Changing a nanobody against the bacterial crossover junction endodeoxyribonuclease RuvC

RuvC target sequence: MRILGIDPGIAIVGFGFIDKNGSKLTPVQYGCIQTEAHTPEEERLLHVYEGMLQLIDRYKPEAVALEKLFFNRNVTTAMSVGQARGVLVLAAVQRGLPVAEYTPMQVKQAIVGYGKAEKKQVQEMVRMYLKLSAVPKPDDVADALAVAICHAHSYTLNSKINEVLRK

Starting nanobody binder, numbered sequentially: EVQLVESGGGVVQPGGSLRLSCAASGFTINDYWMSWVRQAPGKGPEWVSSINSRLNILLYADSVKGRFTISRDNSKNTLYLQMNSLRPEDTALYYCARDIPTGGAVEYDVSSQGTLVTVSS

Computed backbone of the complex, before any changes:
Amino acid sequence: MRILGIDPGIAIVGFGFIDKNGSKLTPVQYGCIQTEAHTPEEERLLHVYEGMLQLIDRYKPEAVALEKLFFNRNVTTAMSVGQARGVLVLAAVQRGLPVAEYTPMQVKQAIVGYGKAEKKQVQEMVRMYLKLSAVPKPDDVADALAVAICHAHSYTLNSKINEVLRK
Amino acid sequence: EVQLVESGGGVVQPGGSLRLSCAASGFTINDYWMSWVRQAPGKGPEWVSSINSRLNILLYADSVKGRFTISRDNSKNTLYLQMNSLRPEDTALYYCARDIPTGGAVEYDVSSQGTLVTVSS
Repeated sequence: MRILGIDPGIAIVGFGFIDKNGSKLTPVQYGCIQTEAHTPEEERLLHVYEGMLQLIDRYKPEAVALEKLFFNRNVTTAMSVGQARGVLVLAAVQRGLPVAEYTPMQVKQAIVGYGKAEKKQVQEMVRMYLKLSAVPKPDDVADALAVAICHAHSYTLNSKINEVLRK
Repeated sequence: EVQLVESGGGVVQPGGSLRLSCAASGFTINDYWMSWVRQAPGKGPEWVSSINSRLNILLYADSVKGRFTISRDNSKNTLYLQMNSLRPEDTALYYCARDIPTGGAVEYDVSSQGTLVTVSS
């Protein structure tokens, strides 16, 4: 199963593709979609949308996972990230992909086993789970991979619940 | 008729820089994902970097992140690889390629002959 994890943003969108085979997780590709600062914001959103479609079409994931928006900074920043998140979700739905969302606490719990874990701990565990030689940079990439891993762990549980409920 | 011709290889000391160029003819590079690949003596091909069609999705192998930069100039139909902080292990034949995605895998249908980069003191 190929999972696409996304860390939304307008200037930088982190992405990470992983393959789940049973309990084994394998990195496929990870990186960023970048947009230029003096481009009109509506064009930046278009570039985010088109970049997401190009990634989906190239790597053919079976599911998309995103982190839920978390308020702790500037209102302007939160609004622009929310817009970018909206176009990323639209791209996934346009390609018929299921979308899962996770809070920062859910991601930390799934990766480290503690919902208030430090960001550095999460990033180091991402490196270890995927057997990478270094923590991915920029942080947006590591965060996207963390969401993908979180979904991989949650997928097995969700599949078992769905099997029970089909009766 | 579809061709990729690279240039810019040479000998450089560790810590030095080189810029590789890859000129395309017979097609427009802006319509394709494009890649740089290298092959060290006695080893198999190693993917180095890719750039997507029309947008700035820039991908790098972990071994070159932070040191190499892929770019293109659409008006010259040319792909570039800026290589900084070069190390002896970067010594290889470097070539550019046009990517074709197939079933979630990436294949190359056109490649250049390659230019030798030697990093030695």

All structures and binding effects described here are computed predictions, not experimental measurements.

1. Q: What does Asn56Gly, in the binder's CDR2 loop, do to the starting design?

A: Predicted affinity falls sharply. Asn56 only grazes target Cys32, Gln34 and Glu36. Gly56 makes a backbone-to-backbone hydrogen bond with target Gln34, and some packing is gained elsewhere, but binder Ser53 loses its hydrogen bonds to Gln54 on the target helix. Glycine's flexibility may let the loop settle less usefully. The starting design stays.

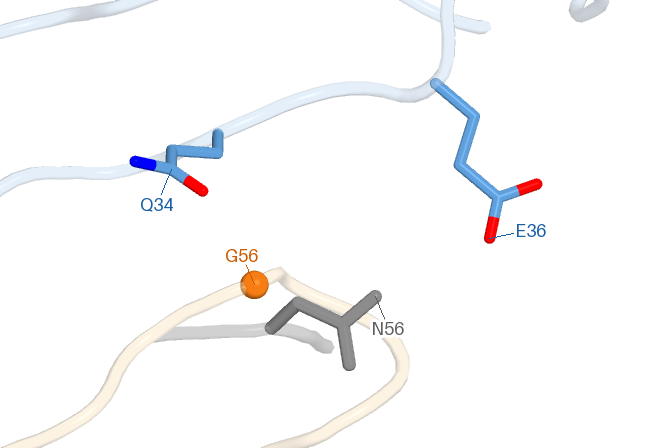
Asn56Gly near target Gln34 and Glu36, with the old side chain in gray, the new residue in orange and the target in blue. Each close-up shows one of several predicted models, with close polar atoms joined by dashes; the text counts only contacts that most of the models share.

2. Q: How does the CDR2 mutant Asn52Val + Ser53His + Ile57Tyr fare?

A: It is computed to be highly unfavorable and is dropped. In the starting binder, Asn52 and Ser53 hydrogen-bond to target Gln54, while Ile57 sits in a hydrophobic patch of target Phe15, Ile33, Gly51 and Leu55. The mutant cannot be placed reliably, so lost hydrogen bonds and crowding by the new rings are only possible causes.

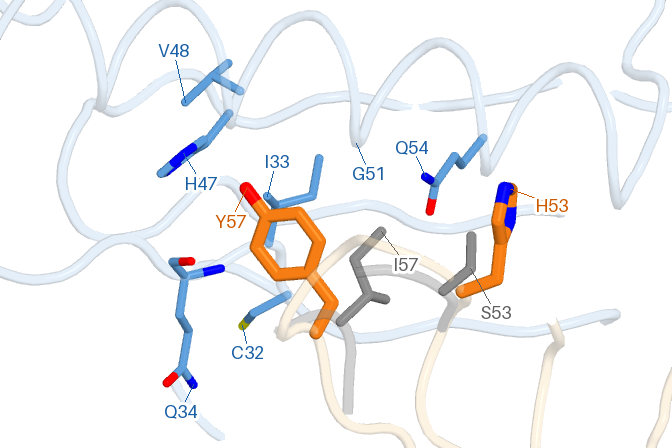
Ile57Tyr and Ser53His laid onto the earlier pose, near target Ile33, His47, Gly51 and Gln54.

3. Q: What follows from Gly104Ala in the binder's CDR3?

A: Predicted affinity is essentially unchanged. The backbone of Gly104 hydrogen-bonds to target Arg2, which Ala104 merely brushes, suggesting that this bond matters little. Glycine is retained.

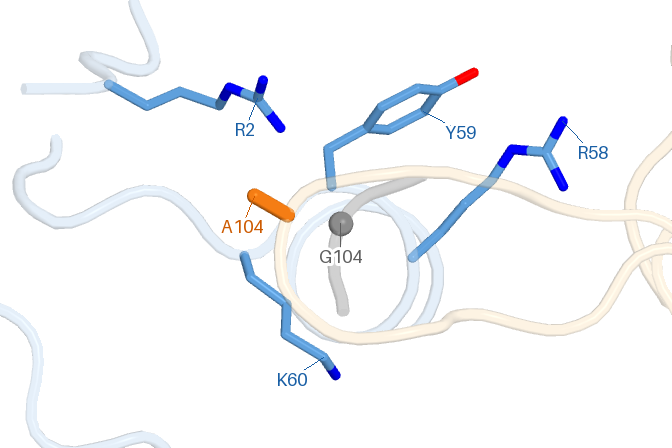
Gly104Ala with target Arg2, Arg58, Tyr59 and Lys60.

4. Q: What about Pro101Thr + Thr102Arg in the same loop?

A: Predicted affinity rises. Thr101 rests against target Arg58 as proline did, and Arg102 lightly touches target Asp57, whereas Thr102 had no lasting contact. Binder Gly104 gains a backbone-to-backbone hydrogen bond with Arg58, and binder Asn52 now packs against target Gln54. Removing proline's constraint may help the loop meet the helix end, though neither change is tested alone. Both are carried forward.

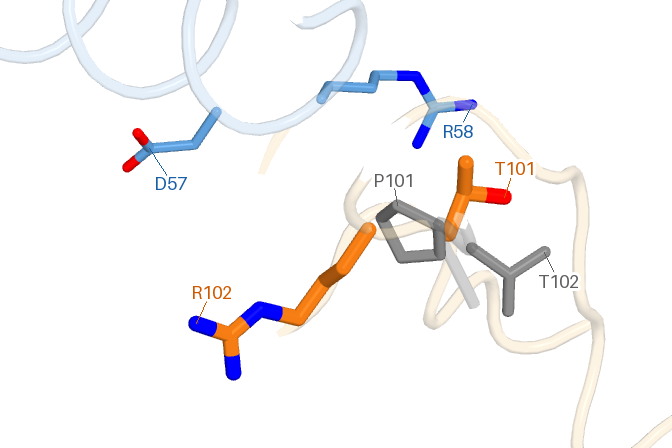
Pro101Thr + Thr102Arg beside target Asp57 and Arg58.

5. Q: How does Ile57Met + Thr101Trp compare with the best design so far?

A: The pair is predicted to impair binding and is set aside. Met57 covers the same hydrophobic patch as isoleucine. Trp101 reaches beyond target Arg58 to Asp57 and Lys60, but binder Gly104 loses its backbone bond to Arg58. The large ring may displace the loop, or flexible methionine may fit less snugly.

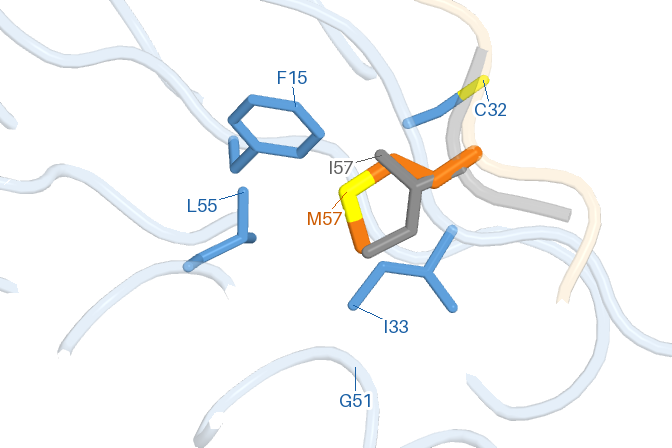
Ile57Met among target Phe15, Ile33, Gly51 and Leu55.

6. Q: What happens with Asn52Ser in CDR2?

A: This change is expected to enhance affinity, and it is kept. Asn52 hydrogen-bonds to and packs against target Gln54, while the shorter serine hardly reaches it. The contacts do not explain the gain; perhaps a smaller residue eases crowding around Gln54.

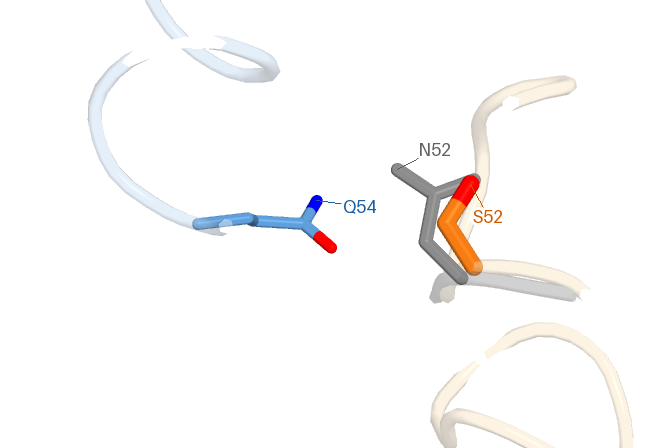
Asn52Ser beside target Gln54.

7. Q: What is the effect of Leu58Met, at the end of the binder's CDR2 loop?

A: It is computed to be about neutral. Neither side chain holds a steady contact with the target, which fits an indifferent exchange of similar hydrophobic residues. The best design so far keeps leucine.

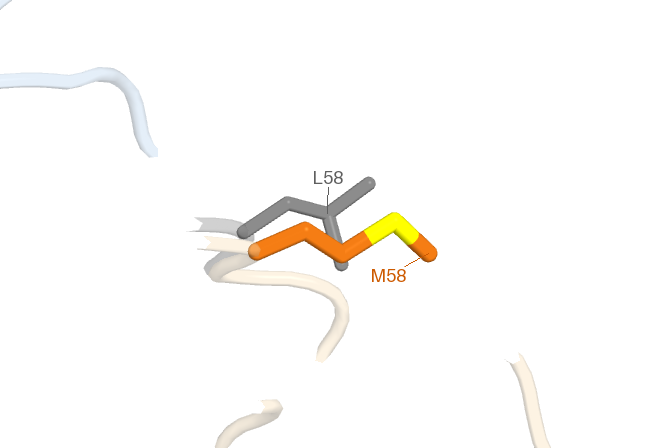
Leu58Met, with no target residue near enough to draw.

8. Q: How does the binder respond to Leu59Tyr + Thr101Ala + Gly103Glu?

A: Predicted affinity falls steeply, and the mutant is discarded. Binder Leu59 lies against target Phe15 and Gln29. In a shifted pose, its tyrosine replacement instead packs against target Ile33 and Leu55 and hydrogen-bonds to Gln54 and the Gly51 backbone. Ala101 still meets target Arg58, but Glu103 loses glycine's backbone bonds to Asp57 and Arg58, and binder Ser53 lets go of Gln54. The new contacts apparently cannot make up for those lost.

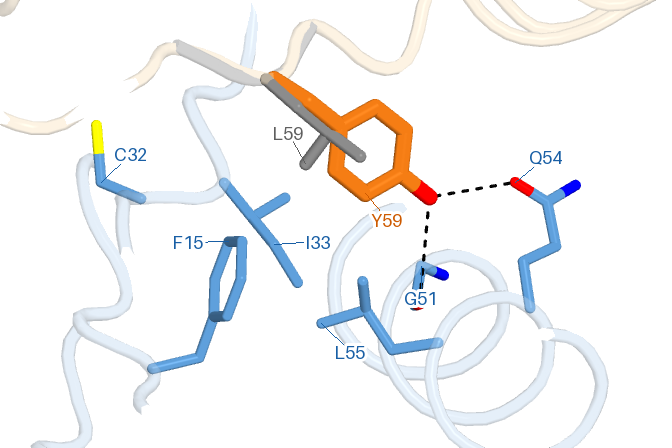
Leu59Tyr near target Phe15, Ile33, Gly51, Gln54 and Leu55, with the old binder laid onto the new pose.

9. Q: What comes of Ser53Leu + Ile57Trp + Asp99Trp?

A: The combination is expected to reduce affinity greatly and is not kept. No dependable bound arrangement emerges. Leucine lacks the hydroxyl that binder Ser53 offers target Gln54, Trp99 cannot reproduce Asp99's salt bridge with target Arg58, and Trp57 may overfill the hydrophobic patch. Any of these could contribute.

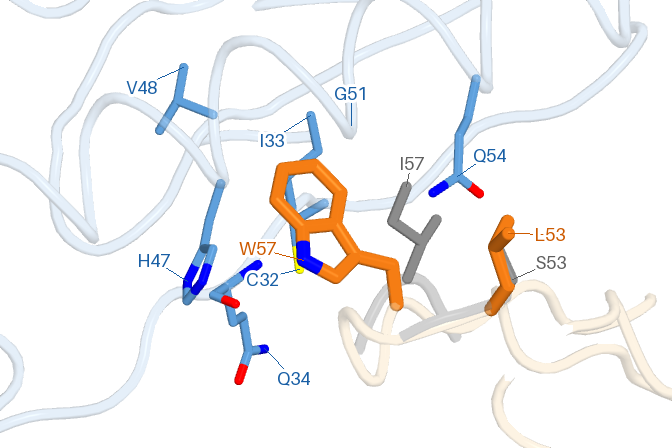
Ile57Trp and Ser53Leu laid onto the earlier pose, near target Ile33, His47, Gly51 and Gln54.

10. Q: What does Ile29Phe in the binder's CDR1 do?

A: It is computed to be unfavorable, so isoleucine stays. Neither residue steadily touches the target, yet CDR2 contacts change. Binder Asn56 engages target Ile33, Gln34 and His47, while binder Ser53 loses its backbone bond to Gln54 and binder Leu55 leaves target His47 and Glu50. The effect seems indirect, perhaps passed along through packing between the loops.

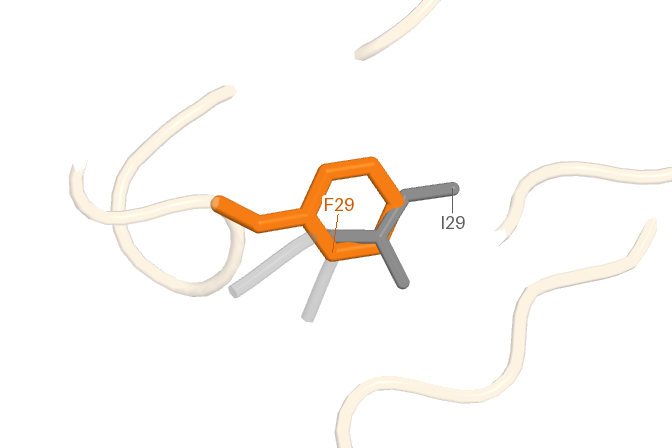
Ile29Phe, with no target residue close enough to show.

11. Q: How does Ser50Gly + Ser53Thr + Thr101Ser turn out?

A: Predicted affinity falls, and these changes are left behind. Thr53 preserves serine's hydrogen bonds to target Gln54. However, Gly50 gives up a faint contact with target Arg58, Ser101 only skims that arginine, and binder Gly103 loses its backbone bond to target Asp57. Looser packing around Arg58 is a plausible cause.

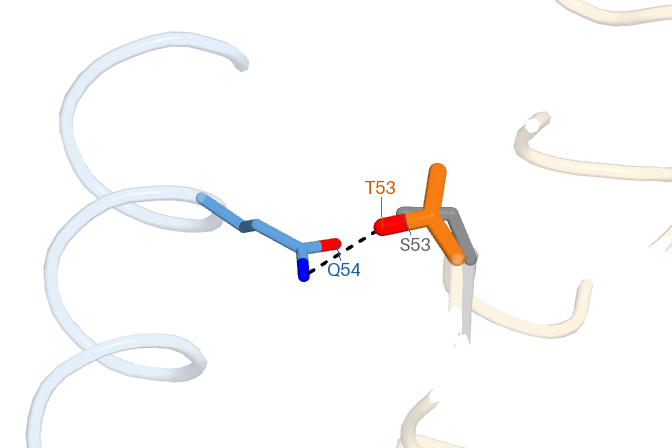
Ser53Thr beside target Gln54.

12. Q: What is the result of Trp33Arg + Ser52Arg + Asn56Arg?

A: This mutant is predicted to impair binding severely and is dropped. Binder Trp33 had hydrogen-bonded to target Gln54 and lain against Arg58, while Ser52 and Asn56 made only light contacts. The mutant's position on the target is uncertain. Long, positive side chains may crowd the interface and repel target Arg58.

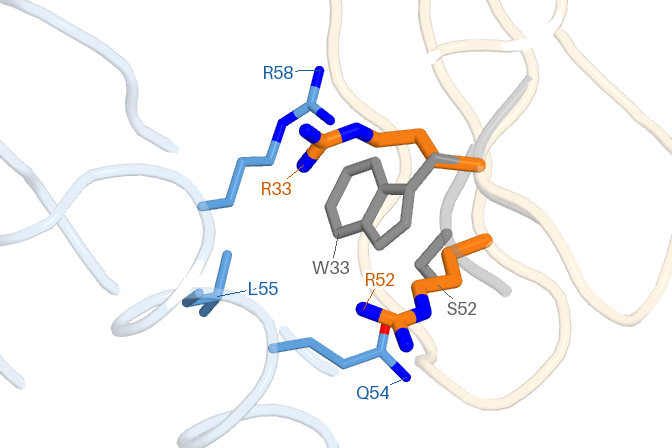
Trp33Arg and Ser52Arg laid onto the earlier pose, near target Gln54, Leu55 and Arg58.

13. Q: How does the binder fare with Ile29Phe + Leu55Gly + Leu58Met?

A: The set is predicted to improve binding and is carried forward. Gly55 gives up leucine's packing against target His47 and Glu50, but binder Arg54 now packs against and hydrogen-bonds to His47. Binder Asn56 pairs its backbone with that of target Gln34, although Ser53 loses its backbone bond to target Gln54. Met58 brushes target Cys32 and Gln34, and Phe29 makes no steady contact. Glycine may allow CDR2 to turn differently, but it is never tested alone, and the other changes may act differently together than they did singly.

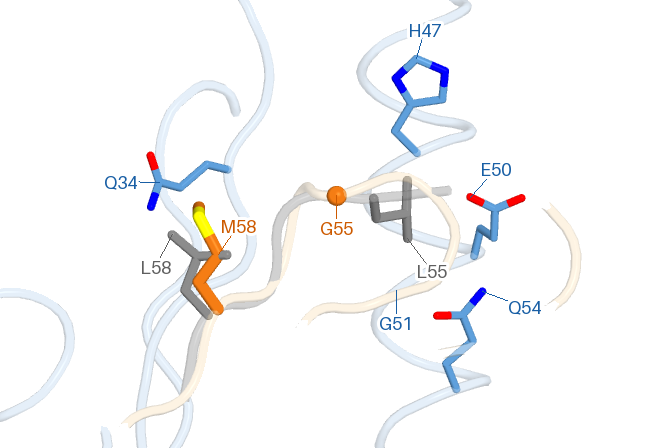
Leu55Gly and Leu58Met with target Gln34, His47, Glu50 and Gln54.

14. Q: What happens with Leu59Ile + Thr101Tyr + Gly104Met?

A: It is computed to be strongly unfavorable, so the best design so far stands. Ile59 keeps leucine's contacts with target Phe15 and Gln29, and Tyr101 still packs against target Arg58, adding a hydrogen bond to its backbone. But binder positions 103 and 104 lose their backbone bonds to the helix end, and Ser53 loses its bond to target Gln54. Added bulk in CDR3 probably disturbs the loop's close approach.

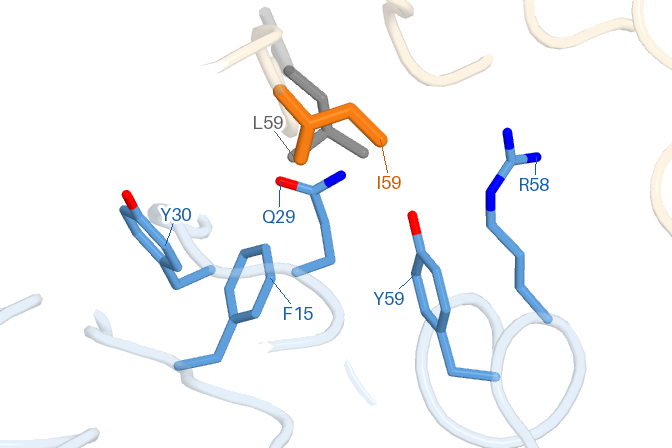
Leu59Ile among target Phe15, Gln29, Tyr30, Arg58 and Tyr59.

15. Q: What does Trp33Asn + Gly103Gln do?

A: The pair is expected to reduce affinity substantially and is not adopted. Binder Trp33 spans target Gln54 and Arg58, whereas Asn33 scarcely reaches Arg58. Gln103 packs against and hydrogen-bonds to target Lys60, but the CDR3 backbone bonds to Asp57 and Arg58 disappear. Binder Ser53 and Asn56 also lose hydrogen bonding. Both the missing ring and the altered loop could be responsible.

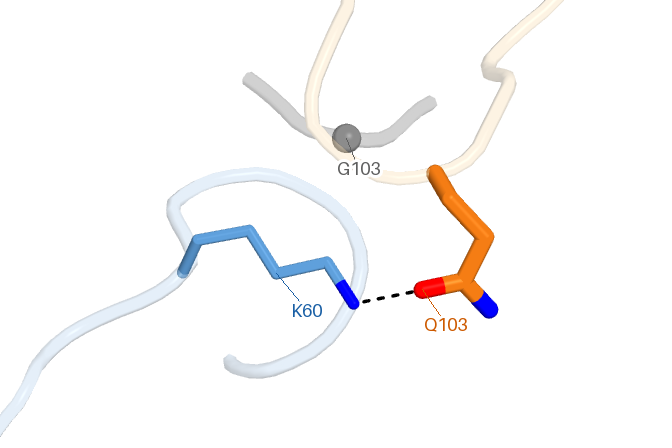
Gly103Gln beside target Lys60, with the old binder laid onto the new pose.

The best design overall is mutant 13, with predicted affinity far above the start. It carries Ile29Phe + Asn52Ser + Leu55Gly + Leu58Met + Pro101Thr + Thr102Arg, and its interface is modelled with confidence.

Final sequence: EVQLVESGGGVVQPGGSLRLSCAASGFTFNDYWMSWVRQAPGKGPEWVSSISSRGNIMLYADSVKGRFTISRDNSKNTLYLQMNSLRPEDTALYYCARDITRGGAVEYDVSSQGTLVTVSS

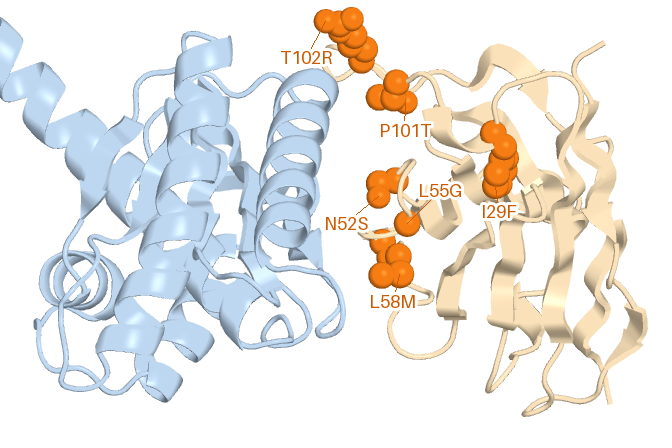
The whole final complex, with the target in pale blue, the binder in pale orange and side chains that differ from the start as orange spheres.

The predictions favor a binder that fits closely along the target helix. Target Arg58 is best served by an acidic partner at binder position 99, tryptophan at 33 and a compact residue such as threonine at 101. Glycines at binder 103 and 104 bring the backbone up to target Asp57 and Arg58. Near target Gln54, small polar residues are favored, with serine at binder 52 and a hydroxyl at 53.

Medium-sized aliphatic side chains suit the neighboring surface, with binder Ile57 on the hydrophobic patch and Leu59 on target Phe15 and Gln29. In the favored CDR2, which includes Gly55, binder Asn56 bonds to the target strand at Gln34, and binder Arg54 meets His47 and forms a salt bridge with Glu50.

The predictions argue against glycine at binder 56 and, on the evidence of combined changes only, against removing Trp33 or Asp99 or adding much bulk at 52, 53, 57, 59, 101, 103 or 104. Extra side-chain contacts are not favored when they cost the backbone hydrogen bonds at the end of the helix.